# Fitting a minibinder to an isochorismatase-like protein

An exposed β-strand offers backbone hydrogen bonds to almost any strand that lines up beside it. To recognize one in particular, a binder must also suit the hydrophobic and charged side chains around it, and repay polar groups for the water they lose. That was the problem posed by this site on an isochorismatase-like domain-containing protein from Sordariomycetes.

Target sequence: MRSLHIILGALSAYLGASVVGATPSFPSRNIPSLSLSPPLPTQKMPRNETVRPNQPAYYGPSQTALLVMDYLNMLVDMMADQERQTLIDSVNLLLATARENKVPIIHCLIDTSINPPPTSKIYEQWFTVNKPALEANPELAEEYHEFAPPGNITGRLESVSHRLPGPRSAFINKGLLPFLRENLGVKSLILGGIGTSGVVLGTAVQGTDEDFIVTVVEDAVWDPNAQVNQDLLNVVFPVSAWVASTEEAVGYMKRD

Starting minibinder, 63 residues: MEPVALGEVIKMAARGDPDLTKLSEKVKDGYTYTKYLDKNGNRYLVITDEDGNMFARRITPDE

In silico complex, binder last:
Amino acid sequence: MRSLHIILGALSAYLGASVVGATPSFPSRNIPSLSLSPPLPTQKMPRNETVRPNQPAYYGPSQTALLVMDYLNMLVDMMADQERQTLIDSVNLLLATARENKVPIIHCLIDTSINPPPTSKIYEQWFTVNKPALEANPELAEEYHEFAPPGNITGRLESVSHRLPGPRSAFINKGLLPFLRENLGVKSLILGGIGTSGVVLGTAVQGTDEDFIVTVVEDAVWDPNAQVNQDLLNVVFPVSAWVASTEEAVGYMKRD
Amino acid sequence: MEPVALGEVIKMAARGDPDLTKLSEKVKDGYTYTKYLDKNGNRYLVITDEDGNMFARRITPDE
């Protein structure tokens, strides 16, 4: 009899290893330098007159999409009760706000009916552990039911994007980029997901590389390694993306 | 009439389920765009990339 603890442990490794990076430093030299630094901040920002196109508030709900990523039952079930409830409350508020304000929602998930490629590090574990566990209990790979698109007409702005097991970025589904850019005219992405070092990291990096404004919602992400989660939010994401509270992200999706 | 959940639409499309009726199919820039109709008259767009990754959304009859 397979225990849920063994299944969840093996599937956590599927989400990927923690990544901790340090900013390299090097000595100053006494030579004329080519300045590559960004412009200095010029002043405190007034409420709405100096919002820049590199900020999420610039785009409003008509150019924003909410990406809710890999909120699979097996991953939500790994969380301690208080952490899980905090994440559920955040994601439910994000979803409700997006639905009310007609912000497109993309549910990014894993298609467990496709196998990872032989080049994937998880290939052997997929066939010996993950696939048999999912065949025995397919619900583990389904999206947490409170987050699923509603079955009525109000769910029309919601889409599901599946990707094969192994790769982490939501953009590995090559249909996502043209859909966001060409069909929806989206410029700004609000991200929530599990794990922070997996789908969230991969999607945030690729999203900024594709010239989206990317915002990670701090209470809507979780990683089984709490230190990795905090380092990603405090150090890694702020380099090229934005980190927001749930309340701030809600504000980016509301109509004025 | 209640639509099929989009995750199930993807699974049905992948297996060729007879309860999804293919309305059209177009290949553009290496992507396959397939429109489907369910038993209740709901319509879906499925976009399949060259690796088999599927994207699905609900569409209106005019789309």
């Amino acid at each position: 009899m397979r225990s849920l603890h063994i299944i969840l442990g093996a599937l956590s490794a599927y989400l990927g290893a923690s990544v901790v990076g340090a900013t390299p430093s090097f000595p100053s030299r006494n030579i004329p330098s080519l300045s590559l630094s960004p412009p200095l901040p010029t002043q405190k920002m007034p409420r709405n007159e100096t919002v820049r196109p590199n900020q999420p508030a610039y785009y409003g709900p008509s150019q924003t999409a909410l990406l809710v990523m890999d909120y699979l039952n097996m991953l939500v079930d790994m969380m301690a009760d208080q952490e899980r409830q905090t994440l559920i409350d955040s994601v439910n508020l994000l979803l409700a706000t997006a639905r009310e304000n007609k912000v497109p929602i993309i549910h990014c998930l894993i298609d467990t009916s496709i196998n990872p490629p032989p080049t994937s590090k998880i290939y052997e574990q997929w066939f010996t552990v993950n696939k048999p566990a999912l065949e025995a209990n397919p619900e583990l790979a389904e999206e947490y039911h409170e987050f699923a698109p509603p079955g009525n007409i109000t769910g029309r702005l919601e889409s599901v994007s599946h990707r094969l097991p192994g790769p982490r970025s939501a953009f590995i589904n090559k249909g996502l980029l043209p859909f966001l850019r060409e069909n929806l005219g989206v410029k700004s992405l609000i991200l929530g997901g599990i794990g922070t070092s997996g789908v969230v990291l991969g999607t945030a990096v690729q999203g900024t590389d594709e010239d989206f404004i990317v915002t990670v919602v701090e209470d809507a992400v979780w990683d089984p390694n709490a230190q990795v989660n905090q380092d990603l939010l405090n150090v890694v994401f702020p380099v090229s993306a934005w980190v927001a509270s749930t309340e701030e992200a809600v504000g980016y999706m509301k109509r004025d | 009439m209640e639509p099929v959940a989009l995750g199930e639409v993807i699974k049905m499309a992948a297996r060729g389920d007879p309860d999804l009726t293919k309305l059209s199919e177009k290949v553009k820039d290496g992507y396959t765009y397939t429109k489907y109709l369910d038993k209740n008259g709901n319509r879906y767009l499925v976009i399949t990339d060259e690796d088999g990754n599927m994207f699905a959304r609900r569409i209106t009859p005019d789309e």

All structures and binding changes described here were computed, and none was measured at the bench.

In the starting model, the binder's fourth strand paired with the target, M54 and A56 forming backbone hydrogen bonds with target H162 and V160, respectively. L6 and I10 of the binder's first helix rested on the same target strand, while binder Y31, D49, E50 and D51 gathered around target K174. Each mutant carried a replacement in the binder and was compared with the parent sequence, meaning the best design up to that point.

## 1. I10->V

Computationally, the binder carrying I10->V bound less favorably than the parent sequence. In the first helix, I10 had leaned against target V160 and H162, whereas the valine mutant could not be placed reliably. Valine is one carbon smaller and may have lacked the reach to cover this patch. Isoleucine stayed.

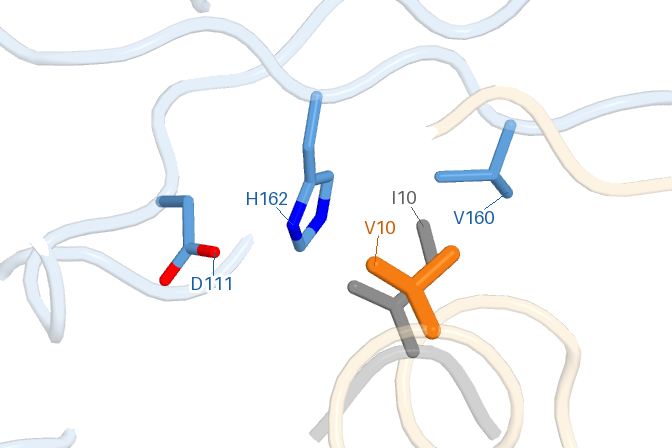
I10->V near target D111, V160 and H162, with the old side chain in gray, the new one in orange and target residues in blue. These views use one predicted model apiece and draw its polar contacts as dashes; the text follows the consensus of the predictions, so the two can differ.

## 2. A14->H

A14->H made the design a far stronger predicted binder. Alanine, one helical turn beyond I10, had made no consistent contact. Histidine hydrogen-bonded to target D111 and lay against that residue, S113 and I114. Its polar ring probably gave the helix a new anchor on this target loop. Elsewhere, binder R57 came close to the like-charged target R156. This mutant became the parent sequence.

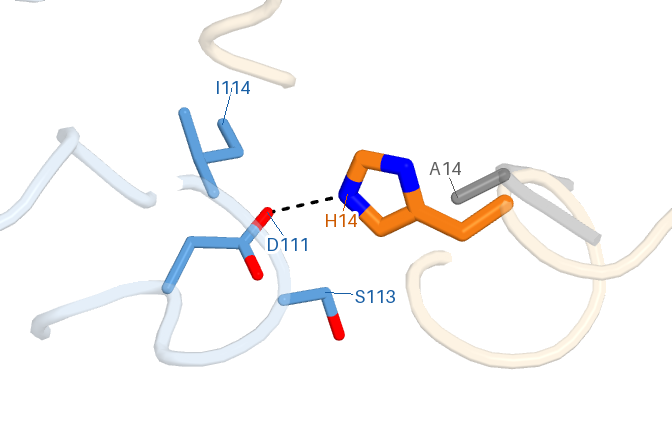
A14->H beside target D111, S113 and I114.

## 3. K11->I

With K11->I, the complex was predicted to form less readily. K11 had reached from the first helix to form a salt bridge with target E142, while the uncharged isoleucine found no lasting partner. Losing that charge pair likely outweighed a contact gained between binder Y31 and target P178. Lysine was kept.

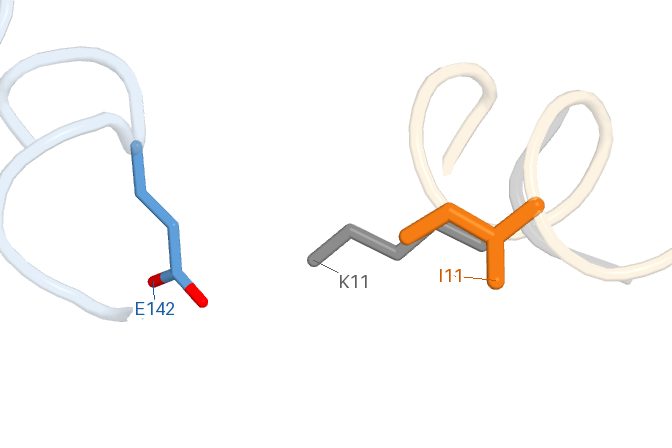
K11->I with target E142.

## 4. P3->L

In the model, the P3->L mutant bound less well than the parent sequence. P3, in the N-terminal loop, had touched target G151. Leucine reached target N152 as well, but binder E50 no longer nestled against target K174. Proline's rigid backbone may have mattered more than the added contact, and it was retained.

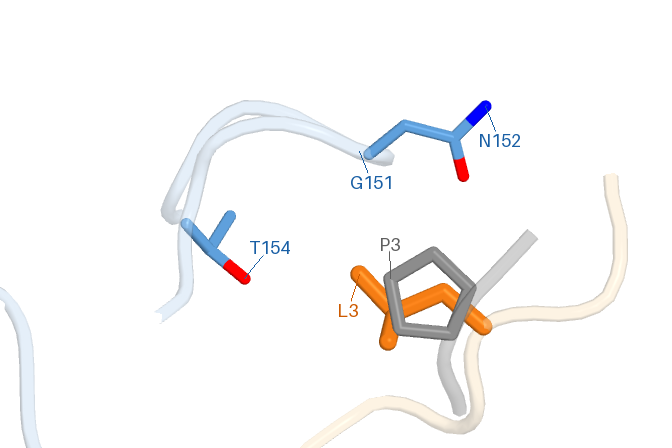
P3->L near target G151, N152 and T154.

## 5. D49->G

D49->G left a far weaker predicted binder and was set aside. From the third strand, D49 had rested against target K174 and hydrogen-bonded to its backbone. The mutant gave no dependable binding geometry. Glycine removes the side chain and loosens the backbone, either of which could have undone this part of the interface.

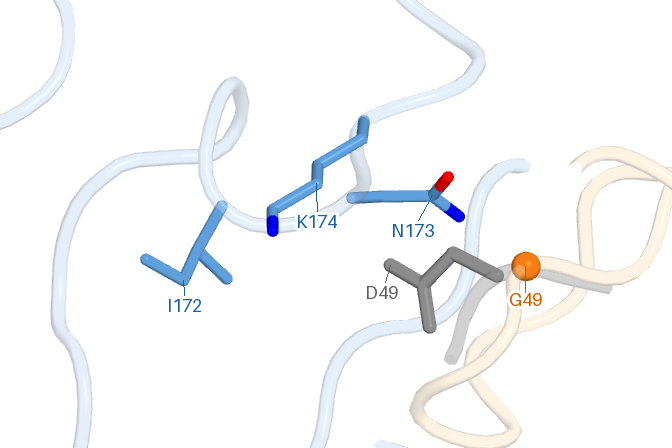
D49->G beside target I172, N173 and K174.

## 6. D49->F

After D49->F, the complex was expected to form far less readily, and the binder's position became uncertain. Phenylalanine supplied bulk, but its ring could not reproduce aspartate's hydrogen bond to the backbone of target K174. Simply occupying the space was apparently not enough, and aspartate remained.

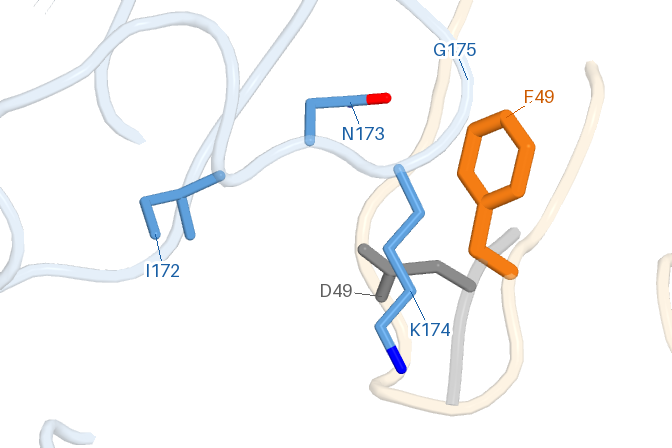
D49->F alongside target I172, N173, K174 and G175.

## 7. I10->Q

The binder carrying I10->Q was computed to bind far less favorably than the parent sequence, in which I10 lay against target H162. No trustworthy arrangement emerged for the mutant, which was dropped. Glutamine has length but ends in a polar amide, so together with valine it suggested a need for both size and hydrophobicity.

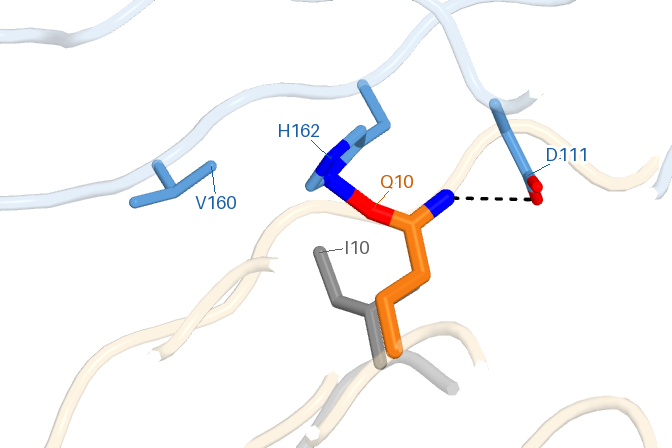
I10->Q near target D111, V160 and H162.

## 8. R57->Q

R57->Q left an about equally good binder in the prediction. Like arginine, glutamine on the fourth strand contacted target S159 and F179. It also added a hydrogen bond to S159 and removed the positive charge near target R156. These seemingly helpful changes brought no clear benefit, perhaps because water screened the repulsion and competed for the bond. The parent sequence stood.

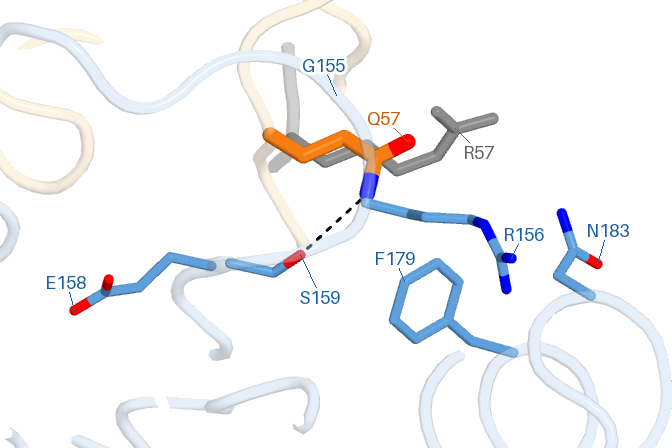
R57->Q among target R156, S159, F179 and N183.

## 9. P3->N

With P3->N, the modelled complex formed less readily. Asparagine preserved the contact with target G151 and added a hydrogen bond to its backbone, but binder E50 again lost its close fit against target K174. Both leucine and asparagine had gained a local interaction yet fared worse, hinting that proline helped by shaping the loop. P3 stayed.

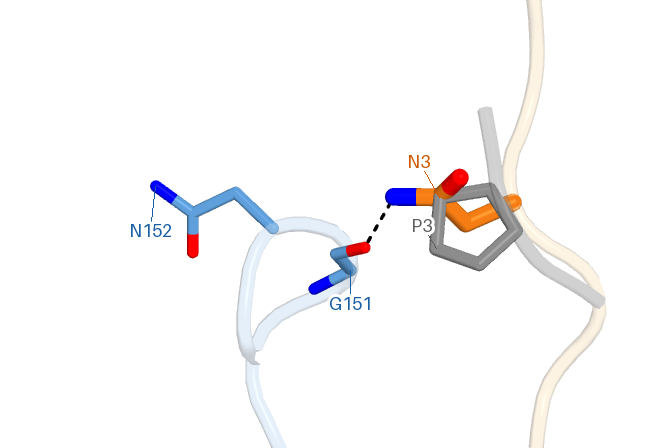
P3->N beside target G151 and N152.

## 10. H14->Y

Computationally, the H14->Y mutant bound far less favorably than the parent sequence. Histidine had hydrogen-bonded to target D111 and fitted against S113 and I114, but tyrosine yielded no convincing complex. Although tyrosine can also donate a hydrogen bond, its hydroxyl lies farther out and may have overshot the aspartate. Histidine was kept.

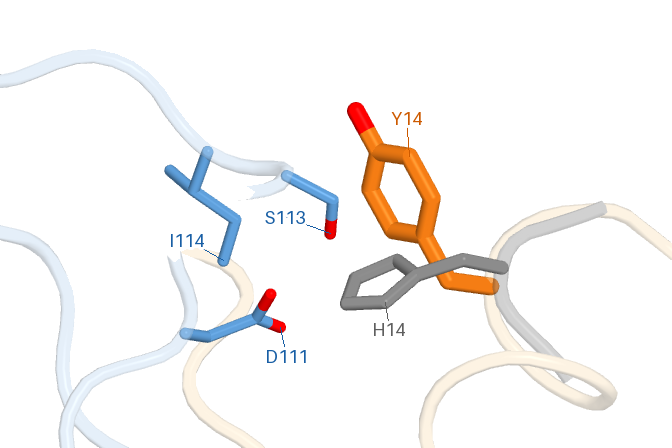
H14->Y with target D111, S113 and I114.

## 11. G7->Y

G7->Y produced a weaker predicted binder and was not adopted. G7, in the first helix, had only grazed target V160 and H162, and tyrosine merely brushed those residues and target E142. Binder E50 also lost its snug contact with target K174. A large ring facing the target strand may have shifted the binder without earning a substantial contact of its own.

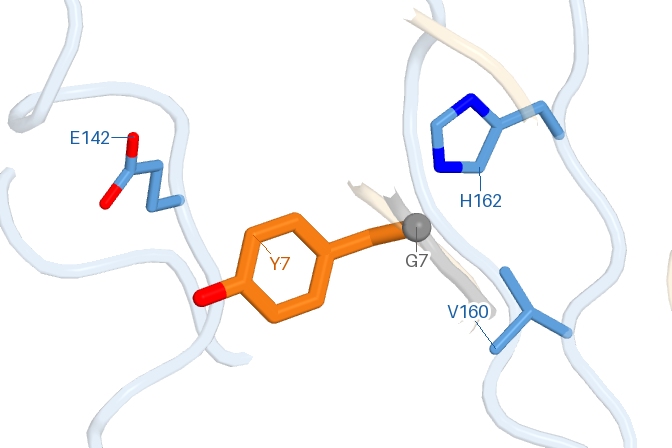
G7->Y near target E142, V160 and H162.

## 12. R58->Y

After R58->Y, the complex was expected to form about as readily as before. Arginine on the fourth strand had rested against target T154, whereas tyrosine skimmed target P150, G155 and E158. Binder R57 also ceased to sit near the like-charged target R156. Small losses and gains may have cancelled, and the parent sequence was unchanged.

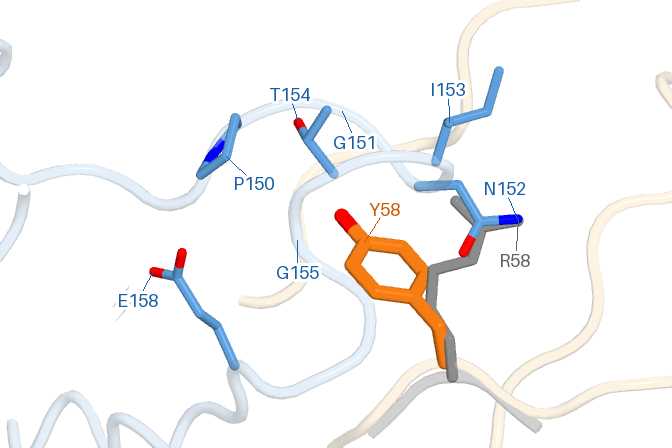
R58->Y among target P150, T154, G155 and E158.

## 13. D49->L

The binder carrying D49->L was predicted to bind far less favorably than the parent sequence, and it could not be positioned with any certainty. Leucine branches like aspartate, but its side chain cannot hydrogen-bond to the backbone of target K174. Alongside glycine and phenylalanine, it pointed to aspartate's polar chemistry as the likely requirement. D49 was retained.

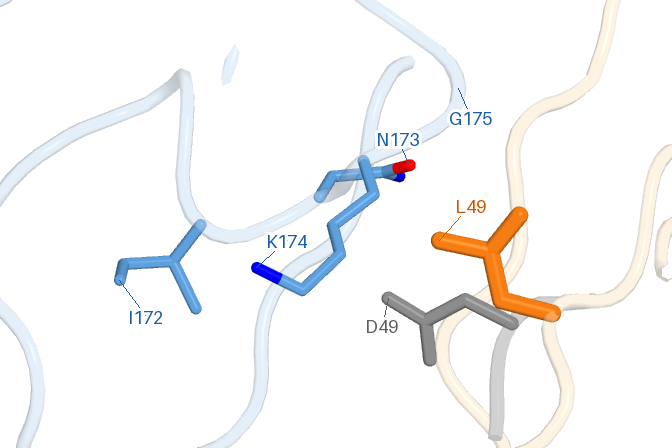
D49->L beside target I172, N173, K174 and G175.

## 14. L6->Y

L6->Y left a far weaker binder in the model. Tyrosine kept leucine's contacts from the first helix to target S159 and V160 and added target P149, while binder E50 lost its packing against target K174. These contacts did not explain so large a drop, although the ring may have been too bulky to let the helix settle. Leucine stayed.

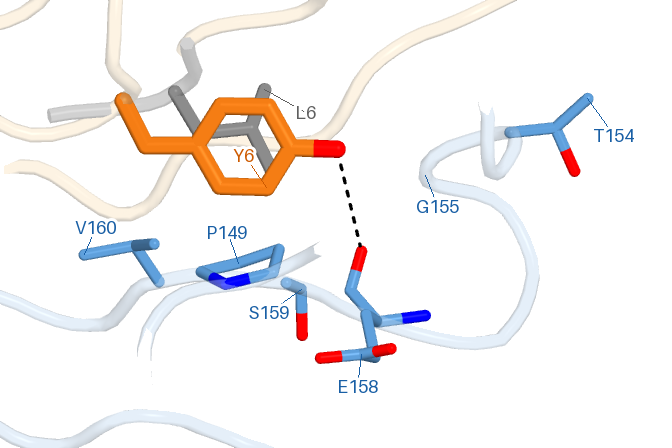
L6->Y near target P149, S159 and V160.

## 15. F55->L

With F55->L, the complex was predicted to form more readily. F55, on the pairing strand, had contacted target S159, S161 and F179. Leucine kept the latter two and exchanged S159 for target L176, while binder Y31 gained contact with target P178. The smaller, branched side chain probably fitted better between the target's strand and helix, where it met another hydrophobic partner. The replacement joined A14->H in the parent sequence.

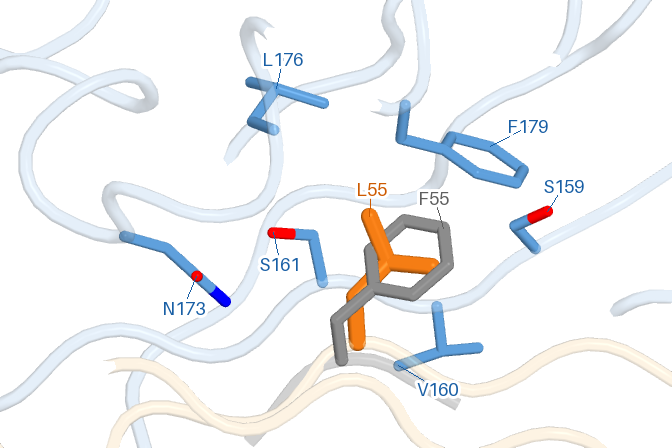
F55->L among target S159, S161, L176 and F179.

## 16. Y31->L

Computationally, the Y31->L mutant bound more favorably than the parent sequence. From the second strand, tyrosine had touched target K174, G175 and P178 and hydrogen-bonded to the K174 backbone. Leucine kept only the packing against K174 and G175, so the contacts alone did not account for the gain. A compact side chain may have been easier to accommodate here. The replacement was carried forward.

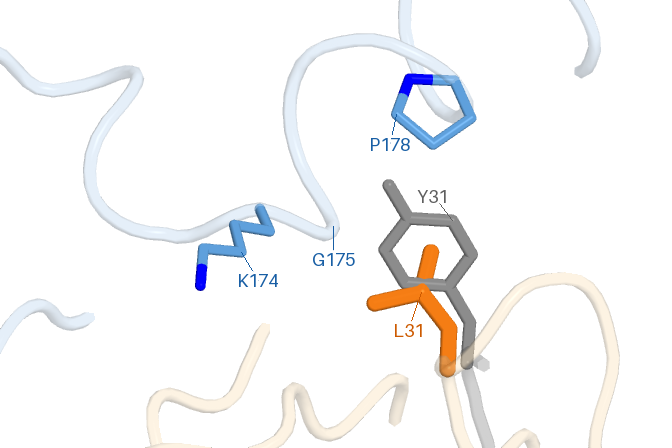
Y31->L alongside target K174, G175 and P178.

## 17. T60->S

T60->S left predicted binding about as good as before. Threonine in the C-terminal loop had lain against target R156, which serine, lacking the methyl group, scarcely reached. This peripheral contact seemed to contribute little, and the parent sequence kept T60.

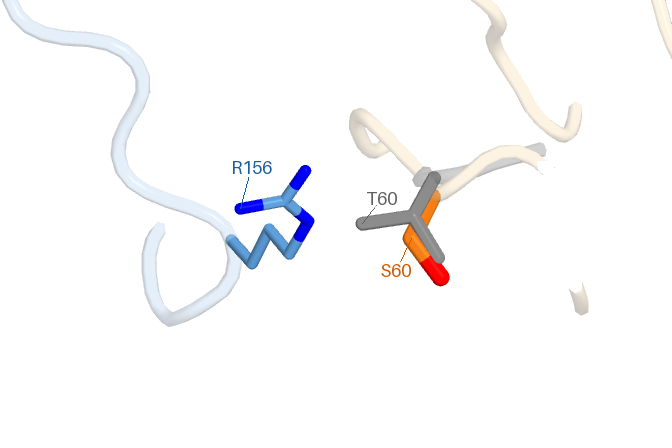
T60->S with target R156.

## 18. E2->R

After E2->R, the modelled complex formed about as readily as that of the parent sequence. Glutamate near the N-terminus had made only glancing contact with target G151, and arginine had no persistent partner. The charge reversal probably mattered little because neither side chain was closely engaged. It was not adopted.

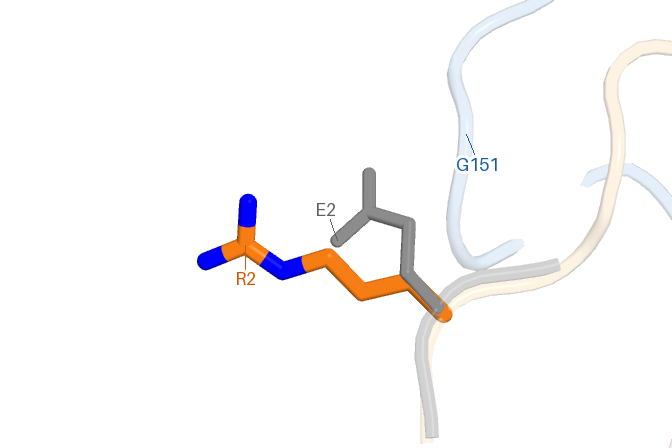
E2->R near target G151.

## The resulting design and the target's preferences

The best design overall carried A14->H/Y31->L/F55->L. It was predicted to bind far better than the starting design, and its interface was modelled with confidence.

Final sequence: MEPVALGEVIKMAHRGDPDLTKLSEKVKDGLTYTKYLDKNGNRYLVITDEDGNMLARRITPDE

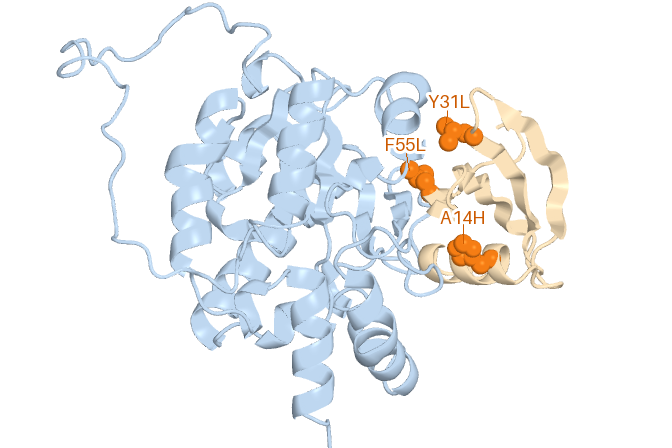
The whole final complex, with the target in pale blue, the binder in pale orange and the side chains from A14->H/Y31->L/F55->L as orange spheres.

The predictions favored a binder that paired with target V160 and H162 through the backbone of A56 and M54, with support on both sides. On the binder's helix, this meant aliphatic L6 and I10 over the target strand, little bulk at position 7, positive K11 opposite target E142, and histidine at position 14 to meet target D111. On the binder's sheet, it meant aspartate at position 49 for the backbone of target K174, and leucine in preference to the aromatic residues at positions 31 and 55. Binder E50 and D51 formed salt bridges with target K174, though neither was varied.

The models argued against tyrosine at binder positions 6, 7 and 14, a smaller or polar residue at 10, and the loss of P3, K11 or D49. The replacements tried at 2, 57, 58 and 60 made little difference. Added contacts alone were a poor guide, and predicted binding seemed to depend more on whether a side chain's size and polarity matched the surface it faced.